The starting design is a nanobody directed at a siderophore-interacting protein from Actinomycetes.

Target sequence: TGEPGSWLLVGDETAIPAIRRFAALIPEGTPARIVIETVSAGREVEIDAPVPVEWLHRGEAPAGSALITFLDALTADDAVGTDPFVFIAAEQSIVKPGRALLTRWGVDSANAVVKGYWKRGEAEYHAPH

Starting design: EVQLVESGGGQVETGGSLRLSCQASGSISELWYVAWFRQRPGKEREFVATINRKKGYKTYGSSVKGRFTISRDNAKSTVYLQMNSLKPEDTAVYYCYAKERRRYSWGQGTQVTVSS

Here is the predicted structure of the unmutated complex.
């Protein structure tokens, strides 16, 4: 579509470069949320965007677990705004909850990216196209 | 660079209310957003609430949504965090954070303690 009416950017540390690029496109005043999982606060980086990053710190929990908890808690009433663009990328376990969120929010796959960028235990994992 | 001074912290009983203030050294109407973060004992700093420059769009962390309200007064260069229905788990140092397009500033923090 043309310009999105709202933005949801979700990912882990591997998704930070992509999230930076999308965040730079968010017009000031547009509803948006940026949610990033890191191991700890020491892994946070500054991201230039018109909304703050909501950092989730997983500590010793499995990769993706904080993001999955966050995504699973979002209801249909929690949609960021109208006509959202949804970007979700992290360890492979994010794909199922991410697709479930698209269904809950009625987001057409043409307006979303849901990808597993890596898989725990697989050094040469390549995300599906 | 913008300097930020938080105030309004203190001790309050469970169920009580406090209002935090974050006063900026310059106009807050020129900042992209102002946000509150907090650090609970033994935990990492976490997002609490934000208010954007343009039309005041607000976002809240899930643990405070419905109980906390962020607002601003441009004439006083001040952002407020109204904290209602306080719980012991809200005990934390609360930090104000201001973002310009490429620059940012943190305040020194203000302590909130919620007793049983």
């Amino acid at each position: 579509t043309g310009e999105p009416g709202s933005w949801l950017l979700v990912g882990d540390e591997t998704a930070i470069p992509a999230i930076r690029r999308f965040a730079a496109l968010i017009p000031e005043g547009t509803p948006a949320r940026i949610v990033i999982e890191t191991v700890s606060a020491g892994r946070e980086v500054e991201i230039d965007a018109p909304v703050p990053v909501e950092w989730l710190h997983r500590g010793e929990a499995p990769a993706g677990s904080a993001l999955i908890t966050f995504l699973d808690a979002l209801t249909a009433d929690d949609a960021v705004g109208t006509d959202p663009f949804v970007f979700i990328a992290a360890e492979q376990s994010i794909v199922k909850p991410g697709r479930a969120l698209l269904t809950r929010w009625g987001v057409d796959s043409a307006n979303a990216v849901v990808k597993g960028y890596w898989k725990r235990g697989e050094a040469e994992y390549h995300a599906p196209h | 660079e913008v300097q930020l001074v938080e105030s309004g912290g203190g001790q309050v009983e469970t169920g009580g209310s406090l209002r935090l203030s974050c006063q900026a050294s310059g106009s807050i109407s020129e900042l992209w957003y102002v946000a509150w973060f907090r650090q609970r004992p033994g935990k990492e700093r976490e997002f609490v609430a934000t208010i954007n420059r343009k039309k005041g769009y607000k976002t809240y962390g899930s643990s405070v949504k419905g109980r906390f309200t962020i607002s601003r007064d441009n004439a006083k260069s001040t952002v407020y965090l109204q904290m209602n229905s306080l719980k012991p788990e809200d005990t934390a140092v609360y930090y104000c954070y201001a973002k310009e397009r490429r620059r940012y500033s943190w305040g020194q923090g203000t302590q909130v303690t919620v007793s049983s």

Residues are numbered sequentially along each chain, without an antibody numbering scheme. All structures here are computed, as is every verdict on whether binding rises, falls or holds; nothing is measured.

The binder sits across a target loop that runs from acidic Glu46 and Asp48 into a nonpolar stretch, Ala49, Pro50, Val51 and Pro52. CDR1 residues Trp32 and Tyr33 cover that stretch, while Tyr97, Lys99 and Tyr104 of CDR3 meet the acids. CDR2 reaches the target's Glu28, Pro31 and Arg33. In the framework, Glu44 lies against the target's Ser40, Ala41 and His57, and Lys65 pairs with its Asp78.

Round 1 tries W32Y/K54H/Y104R, which underperforms the starting design badly in silico. Originally, Trp32 touches the target's Glu28 and Asp48 through Pro50, Lys54 rests on Glu28, and Tyr104 on Glu46. The variant has no reliable docked position, so its contacts are unknown and no single change can be blamed.

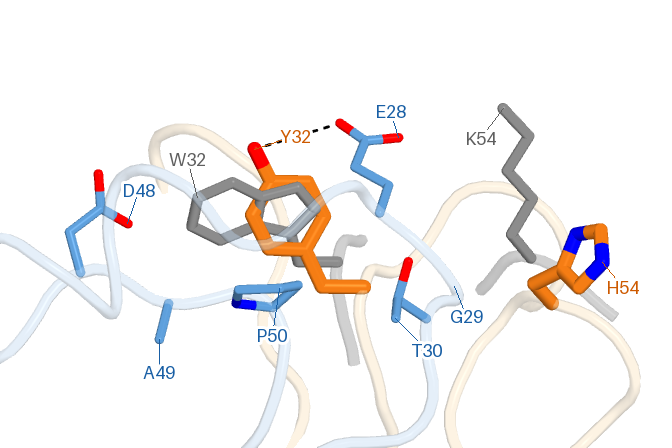
W32Y and K54H near the target's Glu28, Asp48 and Pro50, with old side chains gray, new ones orange and target residues blue. Only one of the repeated predictions is pictured each time, with dashes for its possible hydrogen bonds; only those that persist from model to model count as bonds in the text.

Round 2 makes N52F in CDR2, and predicted binding weakens. Asn52 only grazes the target's Pro50 and Val51, whereas phenylalanine packs against Val51 and Pro52. The binder's Arg102 gains a backbone hydrogen bond with Asp48, but its Thr59 leaves the target's Arg33. The bulky ring may shift the neighbouring parts of the interface.

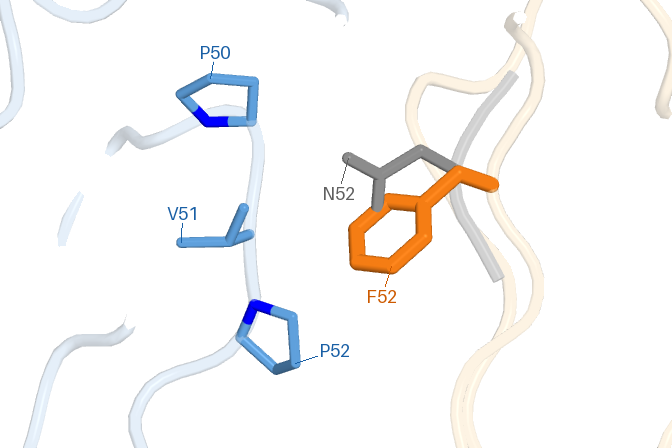
N52F beside the target's Pro50, Val51 and Pro52.

In round 3, R53K/Y57R/R101K is predicted to bind much more weakly, and the complex cannot be placed with confidence. The changes alter Arg53's salt bridge partner chemistry at the target's Glu28, remove Tyr57's ring from Pro31, and replace Arg101, which skims Asp48. The two lysines keep their positions' charge, making the ring a plausible but unproven culprit.

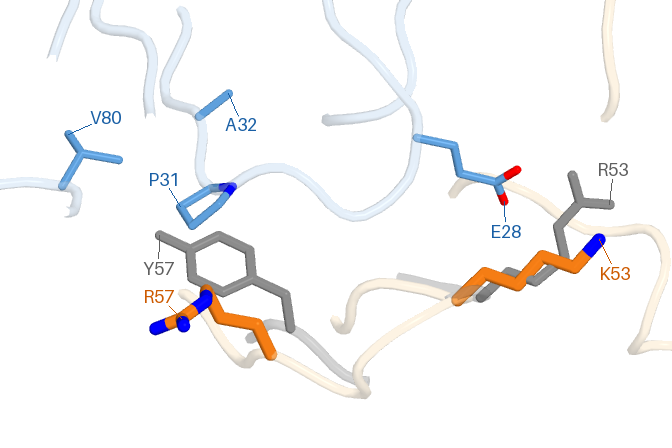
Y57R and R53K laid onto the earlier design's pose, near the target's Glu28, Pro31 and Val80.

Round 4 combines W32Y/T59K/Y104M and falls far behind in silico. It shrinks the ring at position 32, removes the one resting on the target's Glu46, and puts a positive charge where Thr59 meets the target's Arg33. Repulsion is possible there, but no dependable pose emerges to show it.

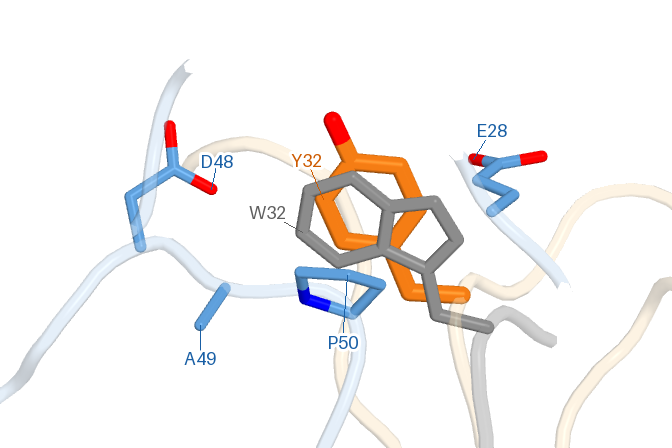
W32Y near the target's Glu28, Asp48, Ala49 and Pro50.

With Y57R/Y97R/Y104E, round 5 gives far weaker predicted binding and an uncertain placement. Charged side chains replace the tyrosines that pack on the target's Pro31, hydrogen-bond to Glu46 and lie against Glu46, respectively. Their effects cannot be separated.

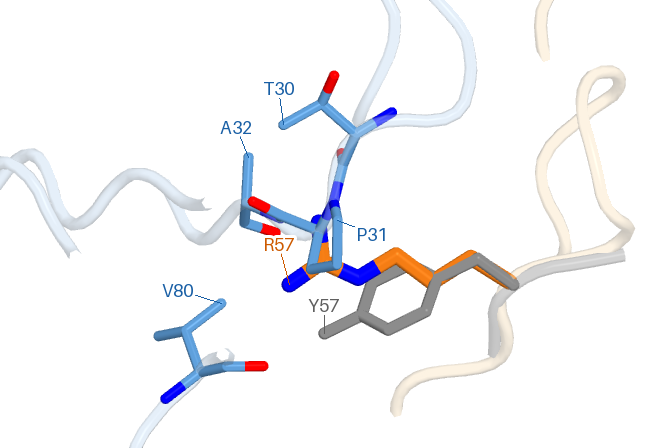
Y57R laid onto the earlier design's pose, near the target's Pro31, Ala32 and Val80.

Round 6 tests Y33R alone, which underperforms by a wide margin in silico. Tyr33 covers the target's Pro50, Val51 and Pro52; with arginine, no convincing complex forms in the model. This nonpolar patch presumably offers little to compensate for burying a charge.

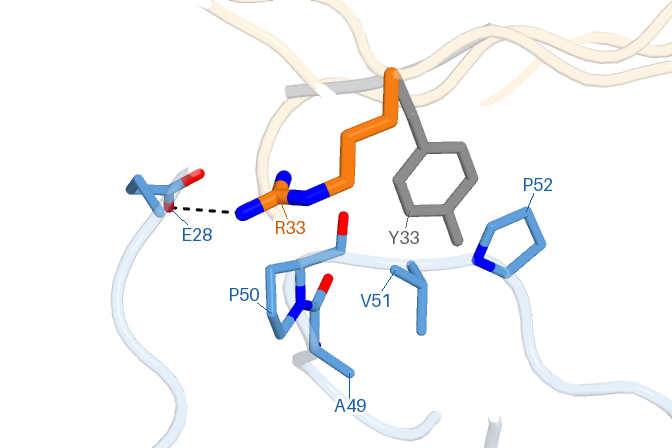
Y33R near the target's Pro50, Val51 and Pro52.

Round 7 tries Y33W, and the variant is predicted to bind more tightly than the starting design. Tryptophan keeps the packing on the target's Pro50 through Pro52 and adds a hydrogen bond to the Ala49 backbone. A broad ring bearing an NH donor seems well suited to prolines flanked by exposed carbonyls. The binder's Tyr104 also gains a hydrogen bond to the Ile47 backbone, although Trp32 comes away from Glu28 and Asp48, and Phe47 from Pro52. Y33W is carried forward as the best design so far.

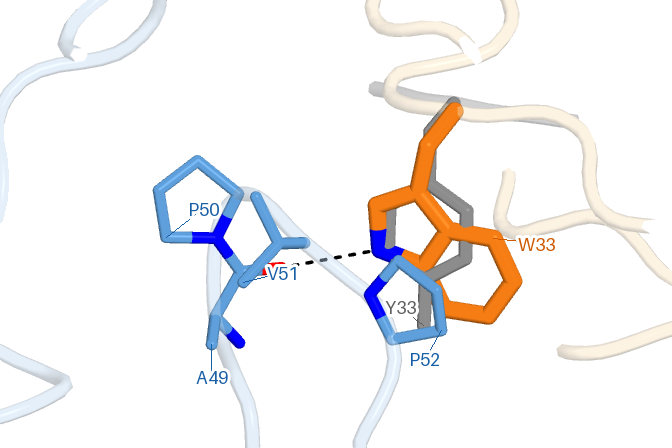
Y33W against the target's Ala49, Pro50, Val51 and Pro52.

Round 8 adds Y104R, and predicted binding drops steeply. Tyr104 lies on the target's Glu46 and bonds to the Ile47 backbone, while the arginine variant finds no trustworthy pose. A positive charge might seem to suit these acidic surroundings, but it apparently cannot stand in for tyrosine's shape and hydroxyl.

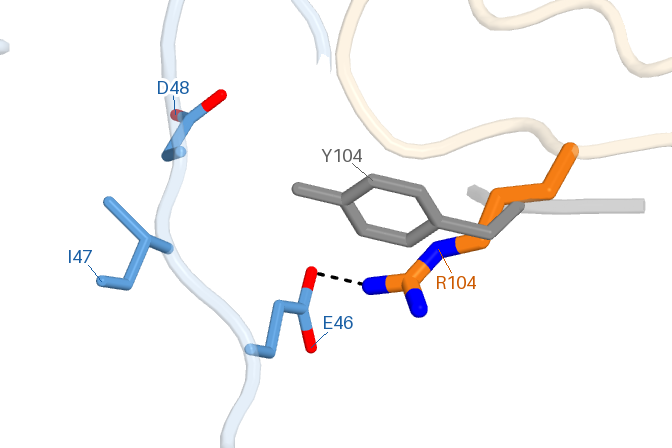
Y104R near the target's Glu46, Ile47 and Asp48.

In round 9, R101I underperforms the best design so far in silico. Arg101 only brushes the target's Asp48, isoleucine makes no lasting contact, and the binder's Arg53 stops packing against Glu28. Such small differences explain little, though a positive charge near the acidic loop may help from a distance.

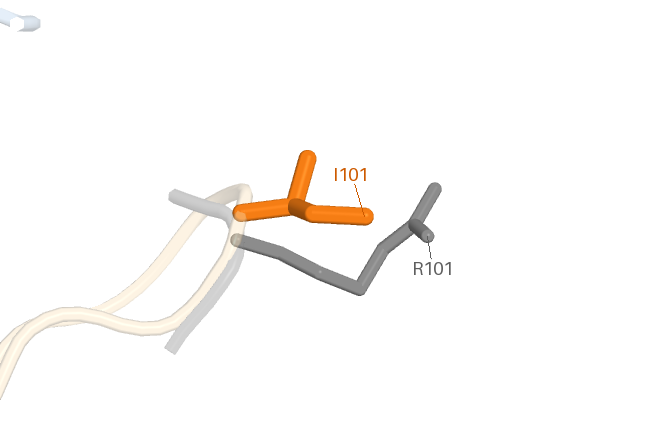
R101I, with no target residue close enough to be drawn.

Round 10 makes W33I, leaving predicted binding about level. Isoleucine still covers the target's Pro50 through Pro52 but cannot hydrogen-bond to Ala49. The binder's Trp32 and Phe47 recover their earlier contacts, while Arg53 loses its packing on Glu28, Lys99 its salt bridge to Asp48, and Tyr104 its packing on Glu46. Nonpolar coverage appears to be the main need at position 33, with the hydrogen bond dispensable. Trp33 stays.

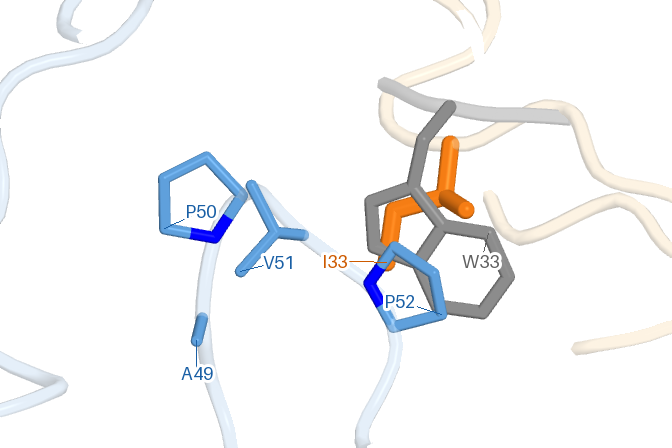
W33I against the target's Ala49, Pro50, Val51 and Pro52.

Y104D, in round 11, is predicted to bind far more weakly. Tyrosine's contacts with the target's Glu46 and Ile47 give way to a complex too uncertain to interpret. Aspartate could be repelled by the nearby acids, but since arginine also fares badly, losing the tyrosine is the likelier common cause.

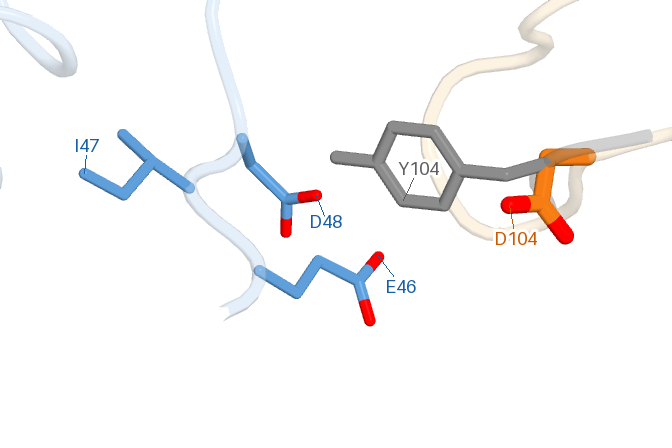
Y104D near the target's Glu46, Ile47 and Asp48.

Round 12 introduces Y57T, which underperforms in silico. In the best design so far, Tyr57 packs on the target's Pro31 and Ala32 and hydrogen-bonds to the Val80 backbone. Threonine merely grazes Gly29. It keeps a hydroxyl, but seems too short to reach the backbone or cover the proline.

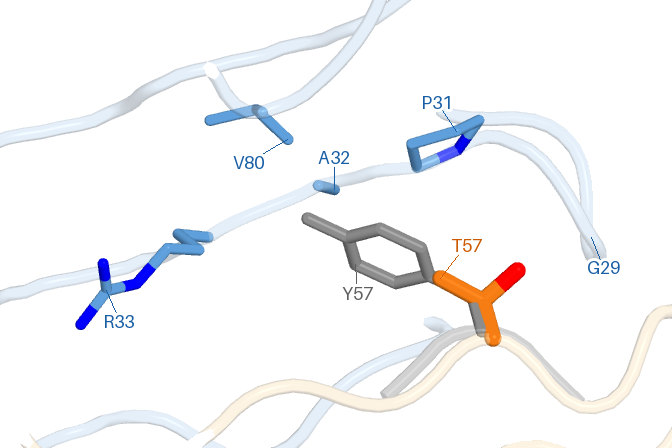
Y57T near the target's Gly29, Pro31, Ala32 and Val80.

Round 13 tries T50Y, and modelled binding is weaker. Thr50 touches the target's Pro52; tyrosine extends this to Val51, and the binder's Trp32 regains Glu28. The added contacts do not account for the decline. As with N52F, a large ring may crowd an area that Trp33 or its predecessor already fills.

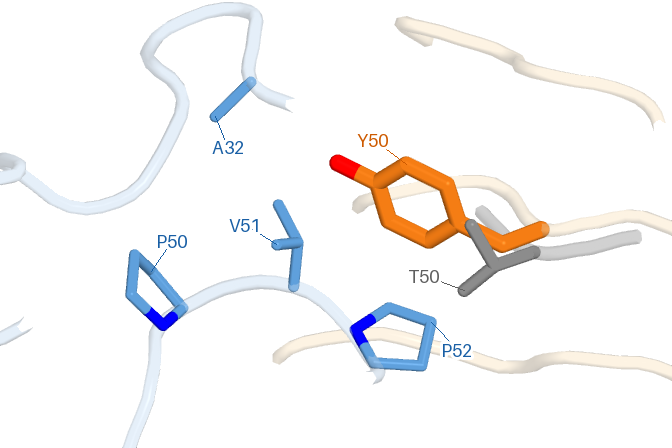
T50Y beside the target's Pro50, Val51 and Pro52.

In round 14, W32Y outperforms the best design so far in silico. Trp32 packs on the target's Ala49 and Pro50, whereas tyrosine just skims Glu28, and the binder's Arg53 also loses its packing there. Contacts alone do not explain the gain; perhaps a smaller neighbour lets Trp33 settle better. Rounds 1 and 4 included this change, but with other changes and with Tyr33, so they were a poor guide to it. Tyr32 is kept alongside Trp33.

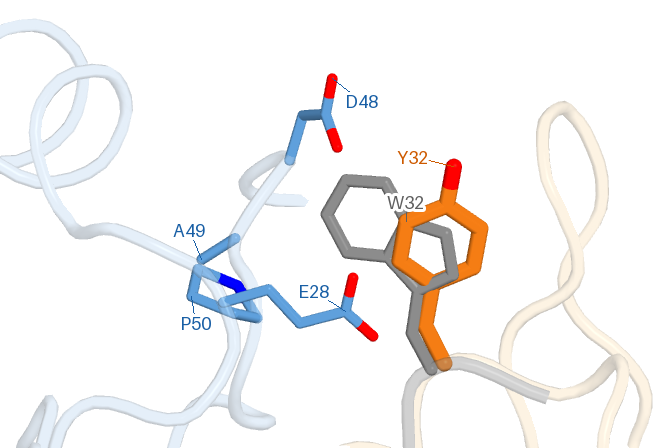
W32Y near the target's Glu28, Asp48, Ala49 and Pro50.

Round 15 applies Y32E/N52S/K54G, which is predicted to bind more tightly than the best design so far. Glu32 trades tyrosine's faint touch on the target's Glu28 for a place near Asp48, an unfavourable pairing of like charges. Ser52, like asparagine, makes only glancing contact, and Gly54 gives up lysine's hold on Glu28. Meanwhile, Trp33 gains a hydrogen bond to the target's Val51 backbone. Smaller neighbours may give it room, but no individual change can be credited. All three are kept.

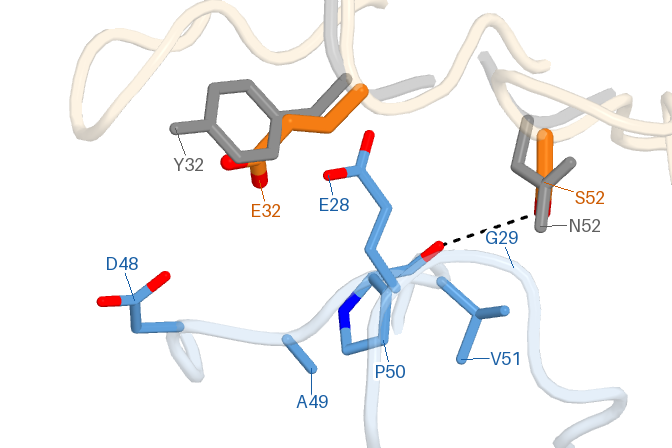
Y32E and N52S near the target's Glu28, Asp48, Pro50 and Val51.

The round 15 design is the best overall. It carries W32E/Y33W/N52S/K54G relative to the start, has a confidently modelled interface, and is predicted to bind much more tightly than the starting design.

Final design: EVQLVESGGGQVETGGSLRLSCQASGSISELEWVAWFRQRPGKEREFVATISRGKGYKTYGSSVKGRFTISRDNAKSTVYLQMNSLKPEDTAVYYCYAKERRRYSWGQGTQVTVSS

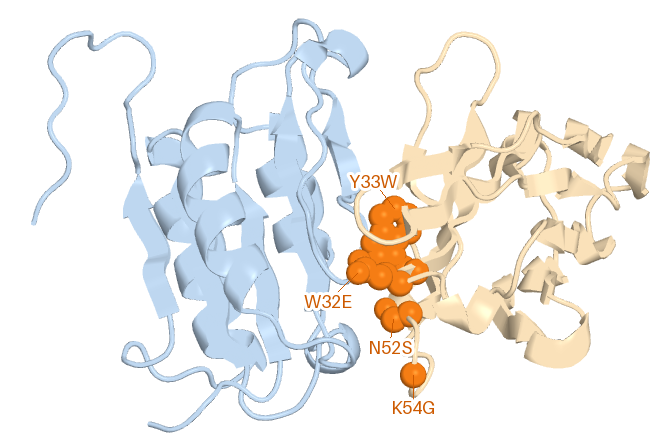
The whole final complex, with the target pale blue, the binder pale orange and side chains that differ from the start as orange spheres.

For this target, the predictions favor a substantial nonpolar side chain at binder position 33, covering the target's Pro50 through Pro52. Tryptophan also bonds to the backbone there, though isoleucine did about as well when compared. They favor tyrosine at 57, against the target's Pro31 and Val80, and at 104, against Glu46. Positions 32, 50, 52 and 54 appear to need no large ring.

Around this core, the final model pairs the binder's Arg53 with Glu28, Lys65 with Asp78, and Lys99 and Arg102 with Asp48. Tyr97 hydrogen-bonds to the target's Glu46, and Glu44 to its Ala41 and His57, though none of these binder positions was tested alone. The predictions argue against arginine at 33, either charge at 104, a short side chain at 57, isoleucine in place of Arg101, and aromatic bulk at 50 or 52, even when it adds contact.